# A helical minibinder against an Mrr domain protein

The surface this binder covers is a mostly helical face of a restriction endonuclease type IV Mrr domain-containing protein from Betaproteobacteria. Aromatic and aliphatic side chains lie among charged ones, with loops along the edges. The 72-residue minibinder meets this face with its first two helices.

Target sequence: MHPDLARLVDIAGMALEAEDRQILGAVTANRVAYSGESGGLLRFNNERFYQFIVAKSLLSSMPYKVSVEVNSHDMVLEVPDTGNHFAVVEMKRWMSPNGEQELPGIRKDIFQKLQNTTGAHKLMLLFSSNPRDQMREQMSWLLERLNLPEDSFSSYCFSTYDQLGKAVEFWIAGIEIT

Starting binder: HDFDDDDDDDDLLNLARYFLNLFLDDIDDDDDDDDDDSIEDFYDLLFFLRRYLSPDDFDEVVDDFLRRRRRR

This is the structural model for those sequences.
């Protein structure tokens, strides 16, 4: 994996963790009321929340121009001086426990969108939550189904609470597509 | 301005506005699925992002949302 893509995953993961803490703090202090009963970041199912947090973190922390929803990609990173695409990024929220519902969409993002891109690095970002210590099993299951190398991803994990108030591990994983 | 670097604030403002418009477009694509959950998701996103919006931009996005939900 290109070092800047691994750094992207870490920057995005730390930003997601910071927003999770901020949402939990704001709700607990009655400074804001969101829909739903419990949780921080995980109270939001719409992946636009996660996409915004990622885009914001990269805009402030990396030397690339960040463009969103360009040429059917969720996000594009451009080198400012040349305008060349450094990377194209697809994002998917993994909501089901086993991933079977998300697999067709992930296949489409990788094999119909990312693999058809030339002249840039190609990254698939996945967001999910699980009981602790299950991220590697989920990723191993997915990478086997995609016929991709088991070592083709970088990840960031943090502990939080889901929308039901249960303790979970949130994770973000990046798969570079070659 | 008397505040922090305005270039970073402008970039975040543009990003927040863009994402709110993306969400409005998502809602328009699913008009038959316009239930309380979709409305609540929009308000959650709007209030989450409003710290990056000027009062005029906030009013514009709210007005655009209300227009899109009206009958023709």
């Amino acid at each position: 994996m290109h070092p800047d893509l691994a750094r992207l995953v870490d920057i995005a993961g730390m930003a997601l963790e910071a927003e999770d803490r901020q949402i939990l703090g704001a709700v607990t202090a009655n400074r804001v009321a969101y829909s739903g009963e419990s949780g921080g970041l995980l109270r939001f199912n719409n992946e636009r929340f996660y996409q915004f947090i990622v885009a914001k973190s990269l805009l402030s922390s990396m030397p690339y121009k960040v463009s969103v929803e360009v040429n059917s990609h969720d996000m594009v990173l451009e080198v400012p001086d040349t305008g060349n695409h450094f990377a194209v990024v697809e994002m998917k929220r993994w909501m089901s426990p086993n991933g079977e519902q998300e697999l067709p969409g992930i296949r489409k993002d990788i094999f119909q969108k990312l693999q058809n891109t030339t002249g840039a690095h190609k990254l698939m970002l996945l967001f999910s939550s699980n009981p602790r210590d299950q991220m590697r099993e989920q990723m191993s299951w997915l990478l086997e189904r995609l016929n991709l190398p088991e070592d083709s991803f970088s990840s960031y994990c943090f502990s939080t609470y889901d929308q039901l108030g249960k303790a979970v591990e949130f994770w973000i994983a990046g798969i570079e597509i070659t | 301005h008397d505040f922090d670097d305005d270039d970073d604030d402008d970039d975040l403002l543009n990003l927040a506005r863009y994402f709110l418009n993306l969400f409005l477009d998502d809602i328009d694509d699913d008009d038959d699925d316009d239930d309380d959950d979709s409305i609540e998701d929009f308000y959650d996103l709007l209030f989450f992002l409003r710290r990056y919006l000027s009062p005029d931009d906030f009013d514009e996005v709210v007005d655009d949302f209300l227009r899109r939900r009206r009958r023709r």

All structures and effects here come from computer prediction, and none is confirmed by experiment. Each variant is built on the best design so far, called the template, and compared with it.

## 1. Position 48

F to L at position 48 is likely a setback. In the template, this helix 2 phenylalanine lies against the target's E19, I23, Y34, F49, F52 and I53. With leucine, the model finds no reliable placement for the binder, which suggests that the starting interface depends on the ring's broad reach. The edit is dropped.

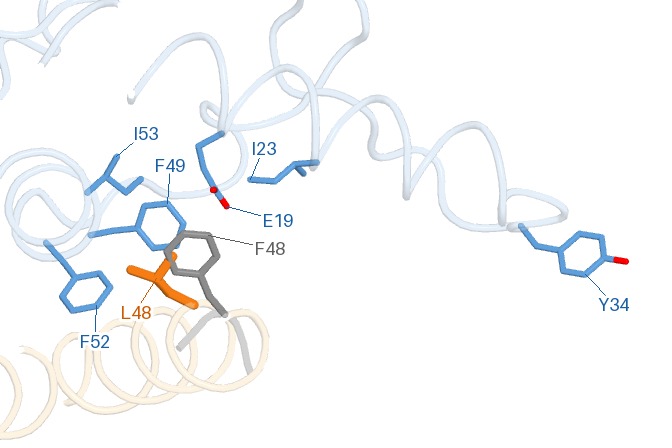
F to L at position 48, with the old side chain in gray, the new one in orange, and target residues including Y34, F49 and F52 in blue. These views use one predicted model apiece and draw its polar contacts as dashes; a bond that most other predictions lack is treated as absent in the text.

## 2. Positions 19, 40 and 52

With F to L at position 19, E to D at position 40 and Y to A at position 52, the predicted grip is looser than before. The template's F19 rests on target R48, Q51, F52, A55 and V68, its E40 on S35, and its Y52 on F52 and K56. The variant's placement is uncertain. Losing two rings could expose the target's F52, though no edit can be blamed alone. The template stays.

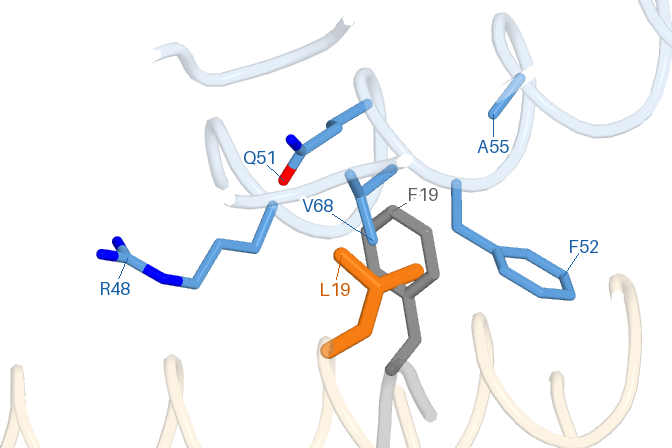
F to L at position 19, shown with target R48, Q51, F52, A55 and V68.

## 3. Position 49

When introduced into this binder, L to M at position 49 has about no effect on predicted binding. The leucine touches target F52, and methionine is similarly hydrophobic but more flexible. The variant's position on the target is too uncertain to tell whether that contact survives. Leucine is retained.

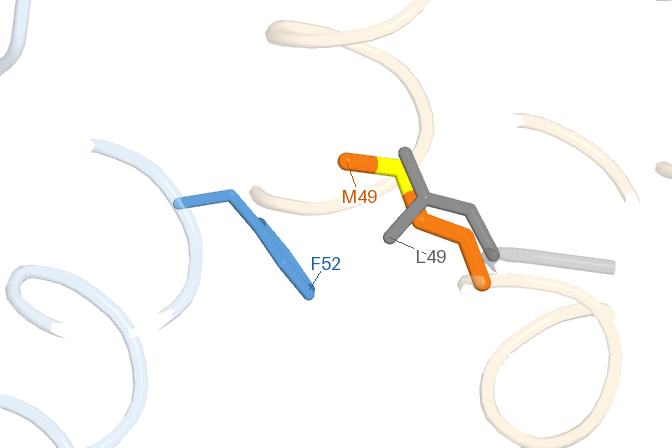
L to M at position 49, beside target F52.

## 4. Position 22

L to P at position 22 is likely a step backward. The binder's L22 leans on target R48 and E69, and the variant cannot be placed with confidence. Proline lacks the backbone NH needed for helical hydrogen bonding, so it may distort helix 1. The edit is discarded.

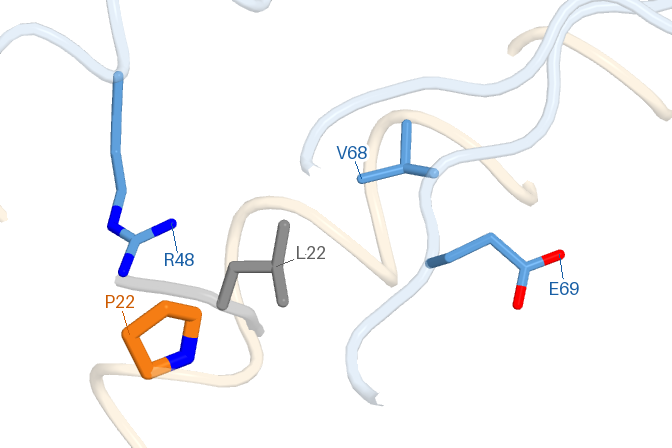
L to P at position 22, near target R48, V68 and E69.

## 5. Positions 16 and 40

The variant with A to L at position 16 and E to G at position 40 has a weaker modelled grip. In the template, A16 grazes target F52 and E40 touches S35. No dependable arrangement emerges for the variant. Leucine might crowd a tight space, or glycine might destabilize helix 2. Neither edit is kept.

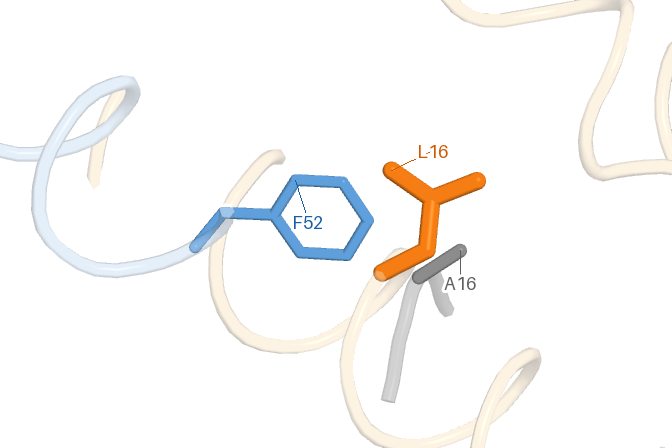
A to L at position 16, next to target F52.

## 6. Position 45

In this binder, L to F at position 45 improves predicted binding. Leucine touches only the target's F49, while phenylalanine reaches both F49 and F52, plausibly filling out an aromatic cluster. Elsewhere, binder D41 gains a hydrogen bond to target N46, F47 meets target Y34, and R51 meets target Q22. This variant becomes the template.

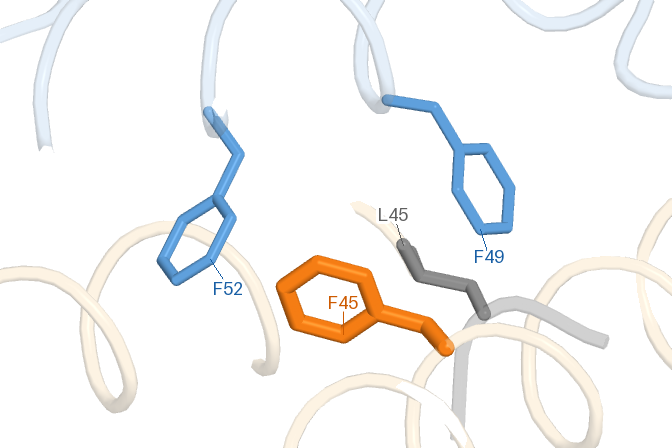
L to F at position 45, with target F49 and F52.

## 7. Positions 15, 22 and 44

Together, L to W at position 15, L to F at position 22 and D to Q at position 44 are likely a major setback. The template's L15 nestles among target F52, A55, K56 and V68, and its L22 touches R48. Its D44 contacts target Y34, F44 and F49 and hydrogen bonds to S35. The model cannot settle where the variant sits. Tryptophan may be too bulky for the leucine's niche, but the edits are not separated here. The template stands.

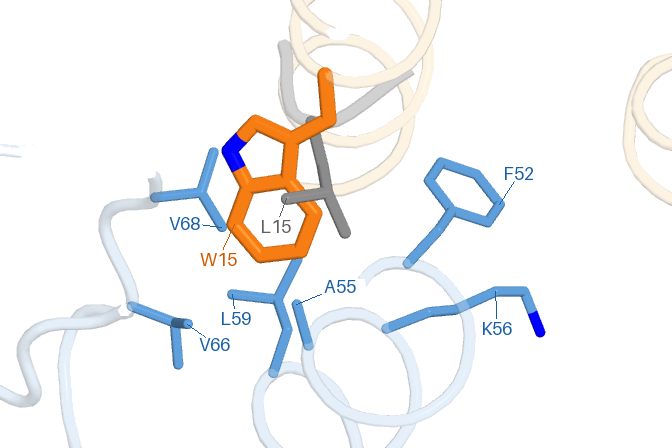
L to W at position 15, among target F52, A55, K56, L59, V66 and V68.

## 8. Position 47

With F to Q at position 47, the computed grip is tighter than before. Glutamine keeps the contact with target Y34 and adds V32, while binder R51 loses its contact with target Q22. A flexible polar side chain may suit this edge of the interface better than a ring. The edit is carried forward.

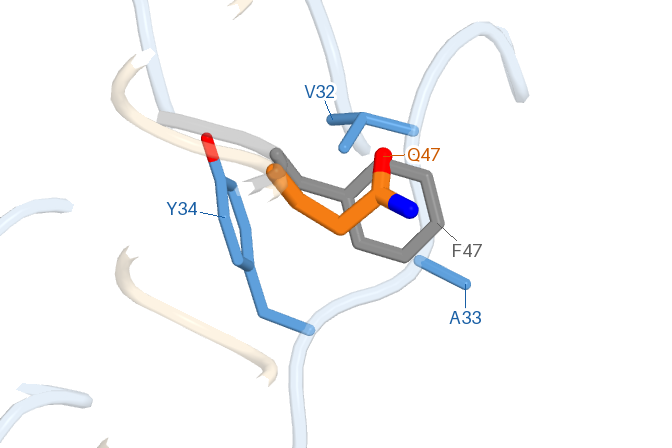
F to Q at position 47, alongside target V32, A33 and Y34.

## 9. Position 16

Introducing A to S at position 16 leaves predicted binding about the same. Both small side chains only brush target F52, and the added hydroxyl finds no partner on the target. The template keeps alanine.

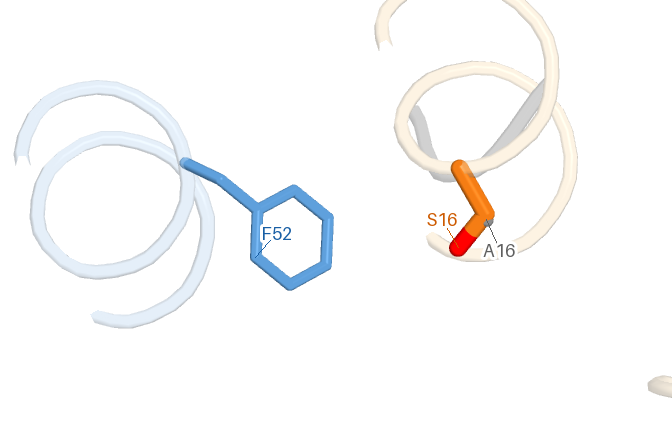
A to S at position 16, beside target F52.

## 10. Positions 11 and 44

D to Q at position 11 with D to S at position 44 is likely a loss. Position 11 touches target L59 either way. Serine at 44 preserves the hydrogen bonds to target S35 and the contact with F49, but gives up Y34 and F44. Binder Q47 also loses Y34. Thinner coverage of these target rings may account for the result, and both edits are dropped.

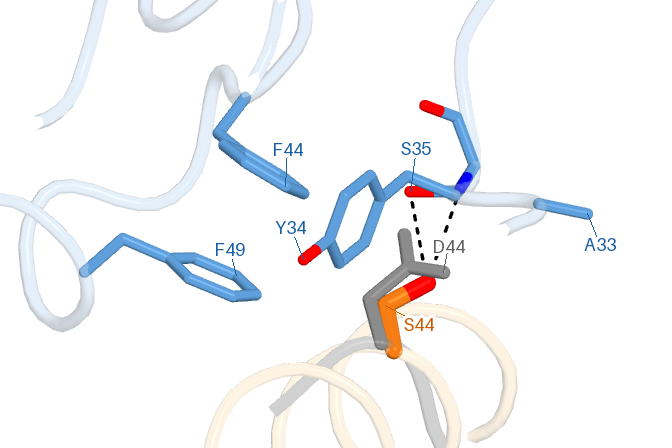
D to S at position 44, with target A33, Y34, S35, F44 and F49.

## 11. Position 18

After Y to F at position 18, the modelled grip is no tighter or looser than before. Either ring lies against target V68 and E69, so the hydroxyl appears to add little in this template. Binder R51 regains target Q22, while binder F48 loses target Y34. Tyrosine stays.

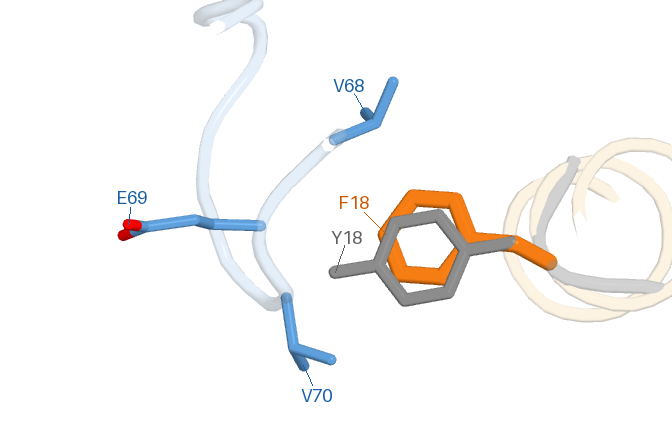
Y to F at position 18, by target V68, E69 and V70.

## 12. Position 71

In this binder, R to A at position 71 has essentially no effect on expected binding. The position is in helix 3, and neither side chain makes lasting contact with the target. The template is unchanged.

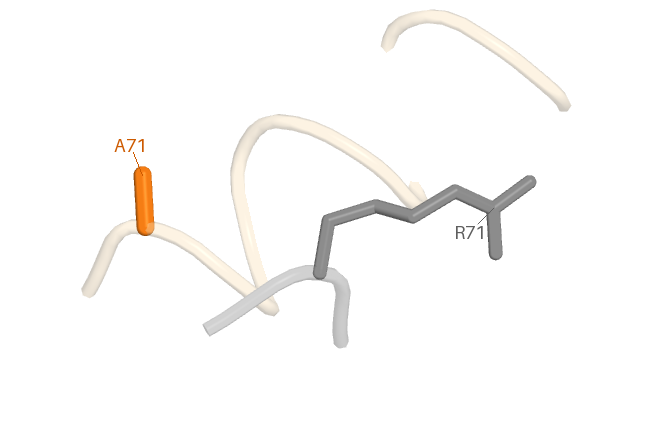
R to A at position 71, with the old binder laid onto the new pose and no target residue close enough to draw.

## 13. Positions 8 and 48

D to Y at position 8 with F to L at position 48 is likely an improvement. The aspartate has no stable target contact, whereas tyrosine reaches L59 and S60. Leucine at 48 keeps target F52 but lets go of E19, Y34, F49 and I53. Binder L12 gains target L59 and D41 gains target F49, while binder F19 loses target V68.

The same leucine fares worse alone in variant 1. The new tyrosine, or the F45 acquired since then, may make a ring at 48 dispensable. Both edits enter the template.

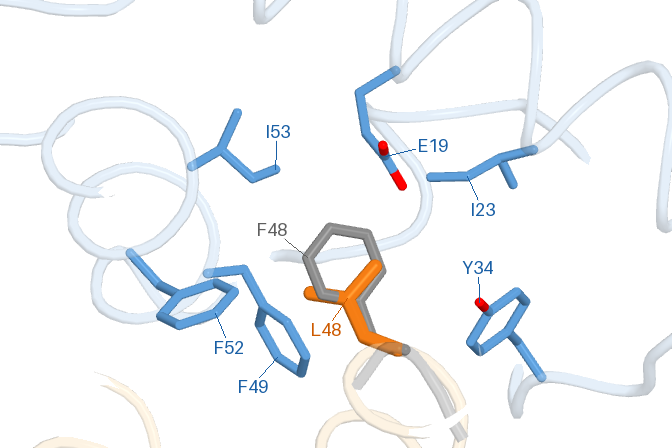
F to L at position 48, shown with target E19, I23, Y34, F49, F52 and I53.

## 14. Positions 19, 23 and 69

With F to Y at position 19, F to A at position 23 and R to L at position 69, the predicted grip tightens. Tyrosine keeps target Q51 and F52, trades R48 for A55, and hydrogen bonds to the backbone of D74, which phenylalanine cannot do. Alanine at 23 still touches target R48 but no longer N46 or F49. Position 69 has no persistent contact either way.

The binder also shifts on the target. Its Y18 gains a hydrogen bond to the backbone of H73, its L12 reaches F52, and its F45 reaches R48, while contacts with target S35, S60 and E69 fall away. The smaller residue at 23 may let helix 1 settle so that both tyrosines find backbone partners, though no edit is isolated. All three are carried forward.

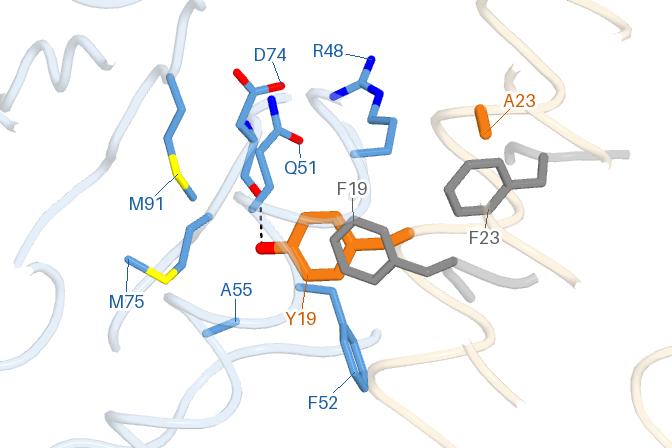
F to Y at position 19 and F to A at position 23, with target residues including R48, Q51, F52 and D74.

## 15. Positions 8 and 11

Introducing Y to I at position 8 and D to I at position 11 severely impairs predicted binding. Both template residues touch target L59, and the variant has no trustworthy placement. Although isoleucine is hydrophobic, it may lack tyrosine's reach, and replacing the aspartate removes a charge that can stabilize the start of a helix. The template stays.

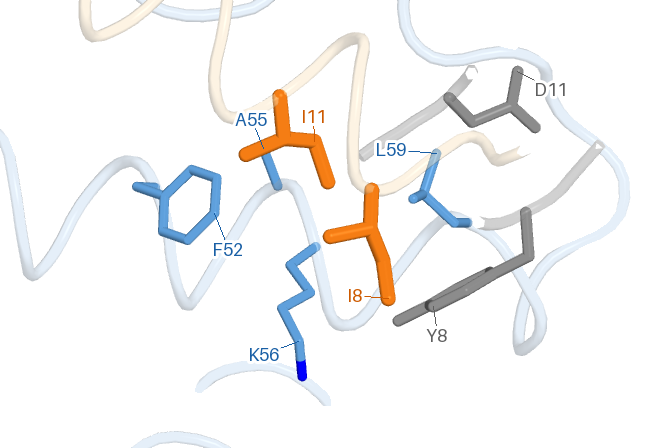
Y to I at position 8 and D to I at position 11, with the variant laid onto the earlier design's pose near target F52, A55, K56 and L59.

## 16. Positions 15, 23 and 26

L to V at position 15, A to E at position 23 and D to S at position 26 are together likely a setback. Valine retains target F52 and L59 but loses A55, K56, V66 and V68. The salt bridge to target R48 moves from position 26 to the new glutamate, serine makes no lasting contact, and binder A16 picks up target F52. Since a salt bridge survives, underfilling the niche at 15 is a plausible cause. The edits are dropped.

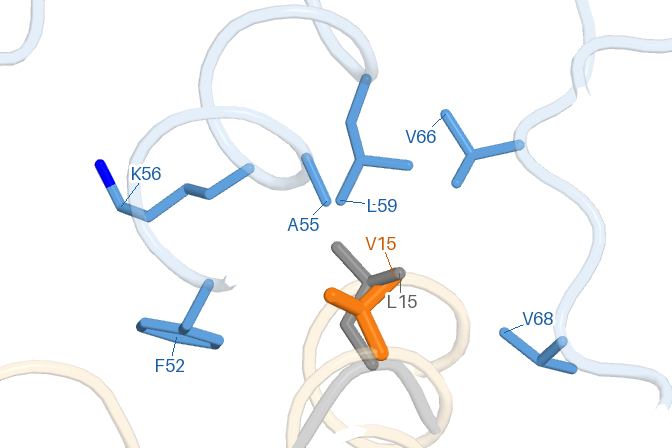
L to V at position 15, among target F52, A55, K56, L59, V66 and V68.

## 17. Positions 21 and 44

The variant with N to D at position 21 and D to Q at position 44 has a firmer computed grip. Position 21 stays clear of the target. In this template D44 only skims target N46, whereas the longer glutamine hydrogen bonds to it and rests against target F44. That probably explains the gain, although the edit at 21 may contribute. Glutamine also appears in variant 7, but with different companion edits and an aspartate that was then well engaged. Both edits are kept.

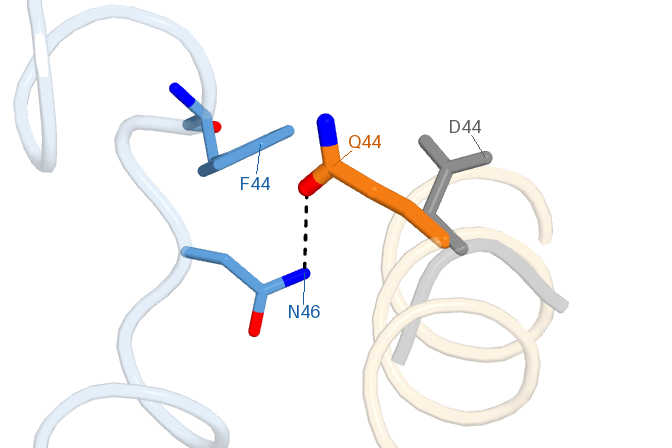
D to Q at position 44, with target F44 and N46.

## The resulting design

Variant 17 is the best design overall. It is predicted to bind far better than the starting binder, with a confidently modelled interface.

Final binder: HDFDDDDYDDDLLNLARYYLDLALDDIDDDDDDDDDDSIEDFYQFLQLLRRYLSPDDFDEVVDDFLRRLRRR

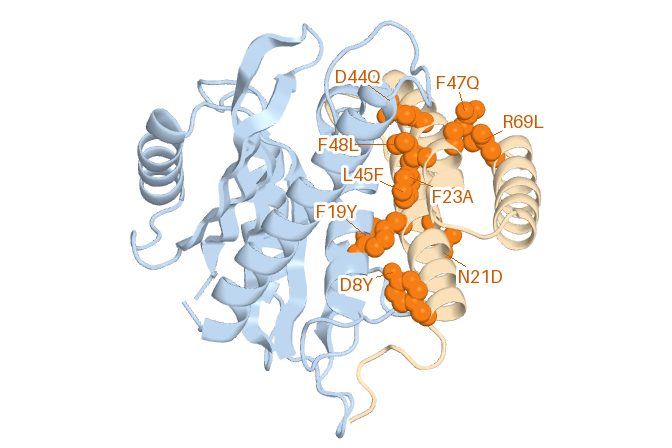
The whole final complex, with the target in pale blue, the binder in pale orange, and side chains that differ from the start as orange spheres.

## What this target wants

The predictions favor hydrophobic coverage of the target's F49 and F52 and the neighboring stretch through A55, K56 and L59. On binder helix 1, that means leucines at 12 and 15, with tyrosine at 8 reaching target L59. On helix 2, it means phenylalanine at 45, supported by L48, L49 and Y52.

Around this core, the models favor polar groups with enough reach to find a partner. Binder tyrosines 18 and 19 hydrogen bond to the target backbone at V70, H73 and D74, and binder Q44 bonds to target N46. Binder D26 pairs with target R48, and binder R51 with target E19. Glutamine is preferred to phenylalanine at 47, and alanine at 23 fits the final arrangement.

The predictions argue against proline at 22 and against shrinking position 48 in an otherwise unchanged starting binder. With less certainty, because these edits come in groups, they also disfavor tryptophan or valine at 15, isoleucines at 8 and 11, serine at 44, and losing the rings at 19 and 52 together.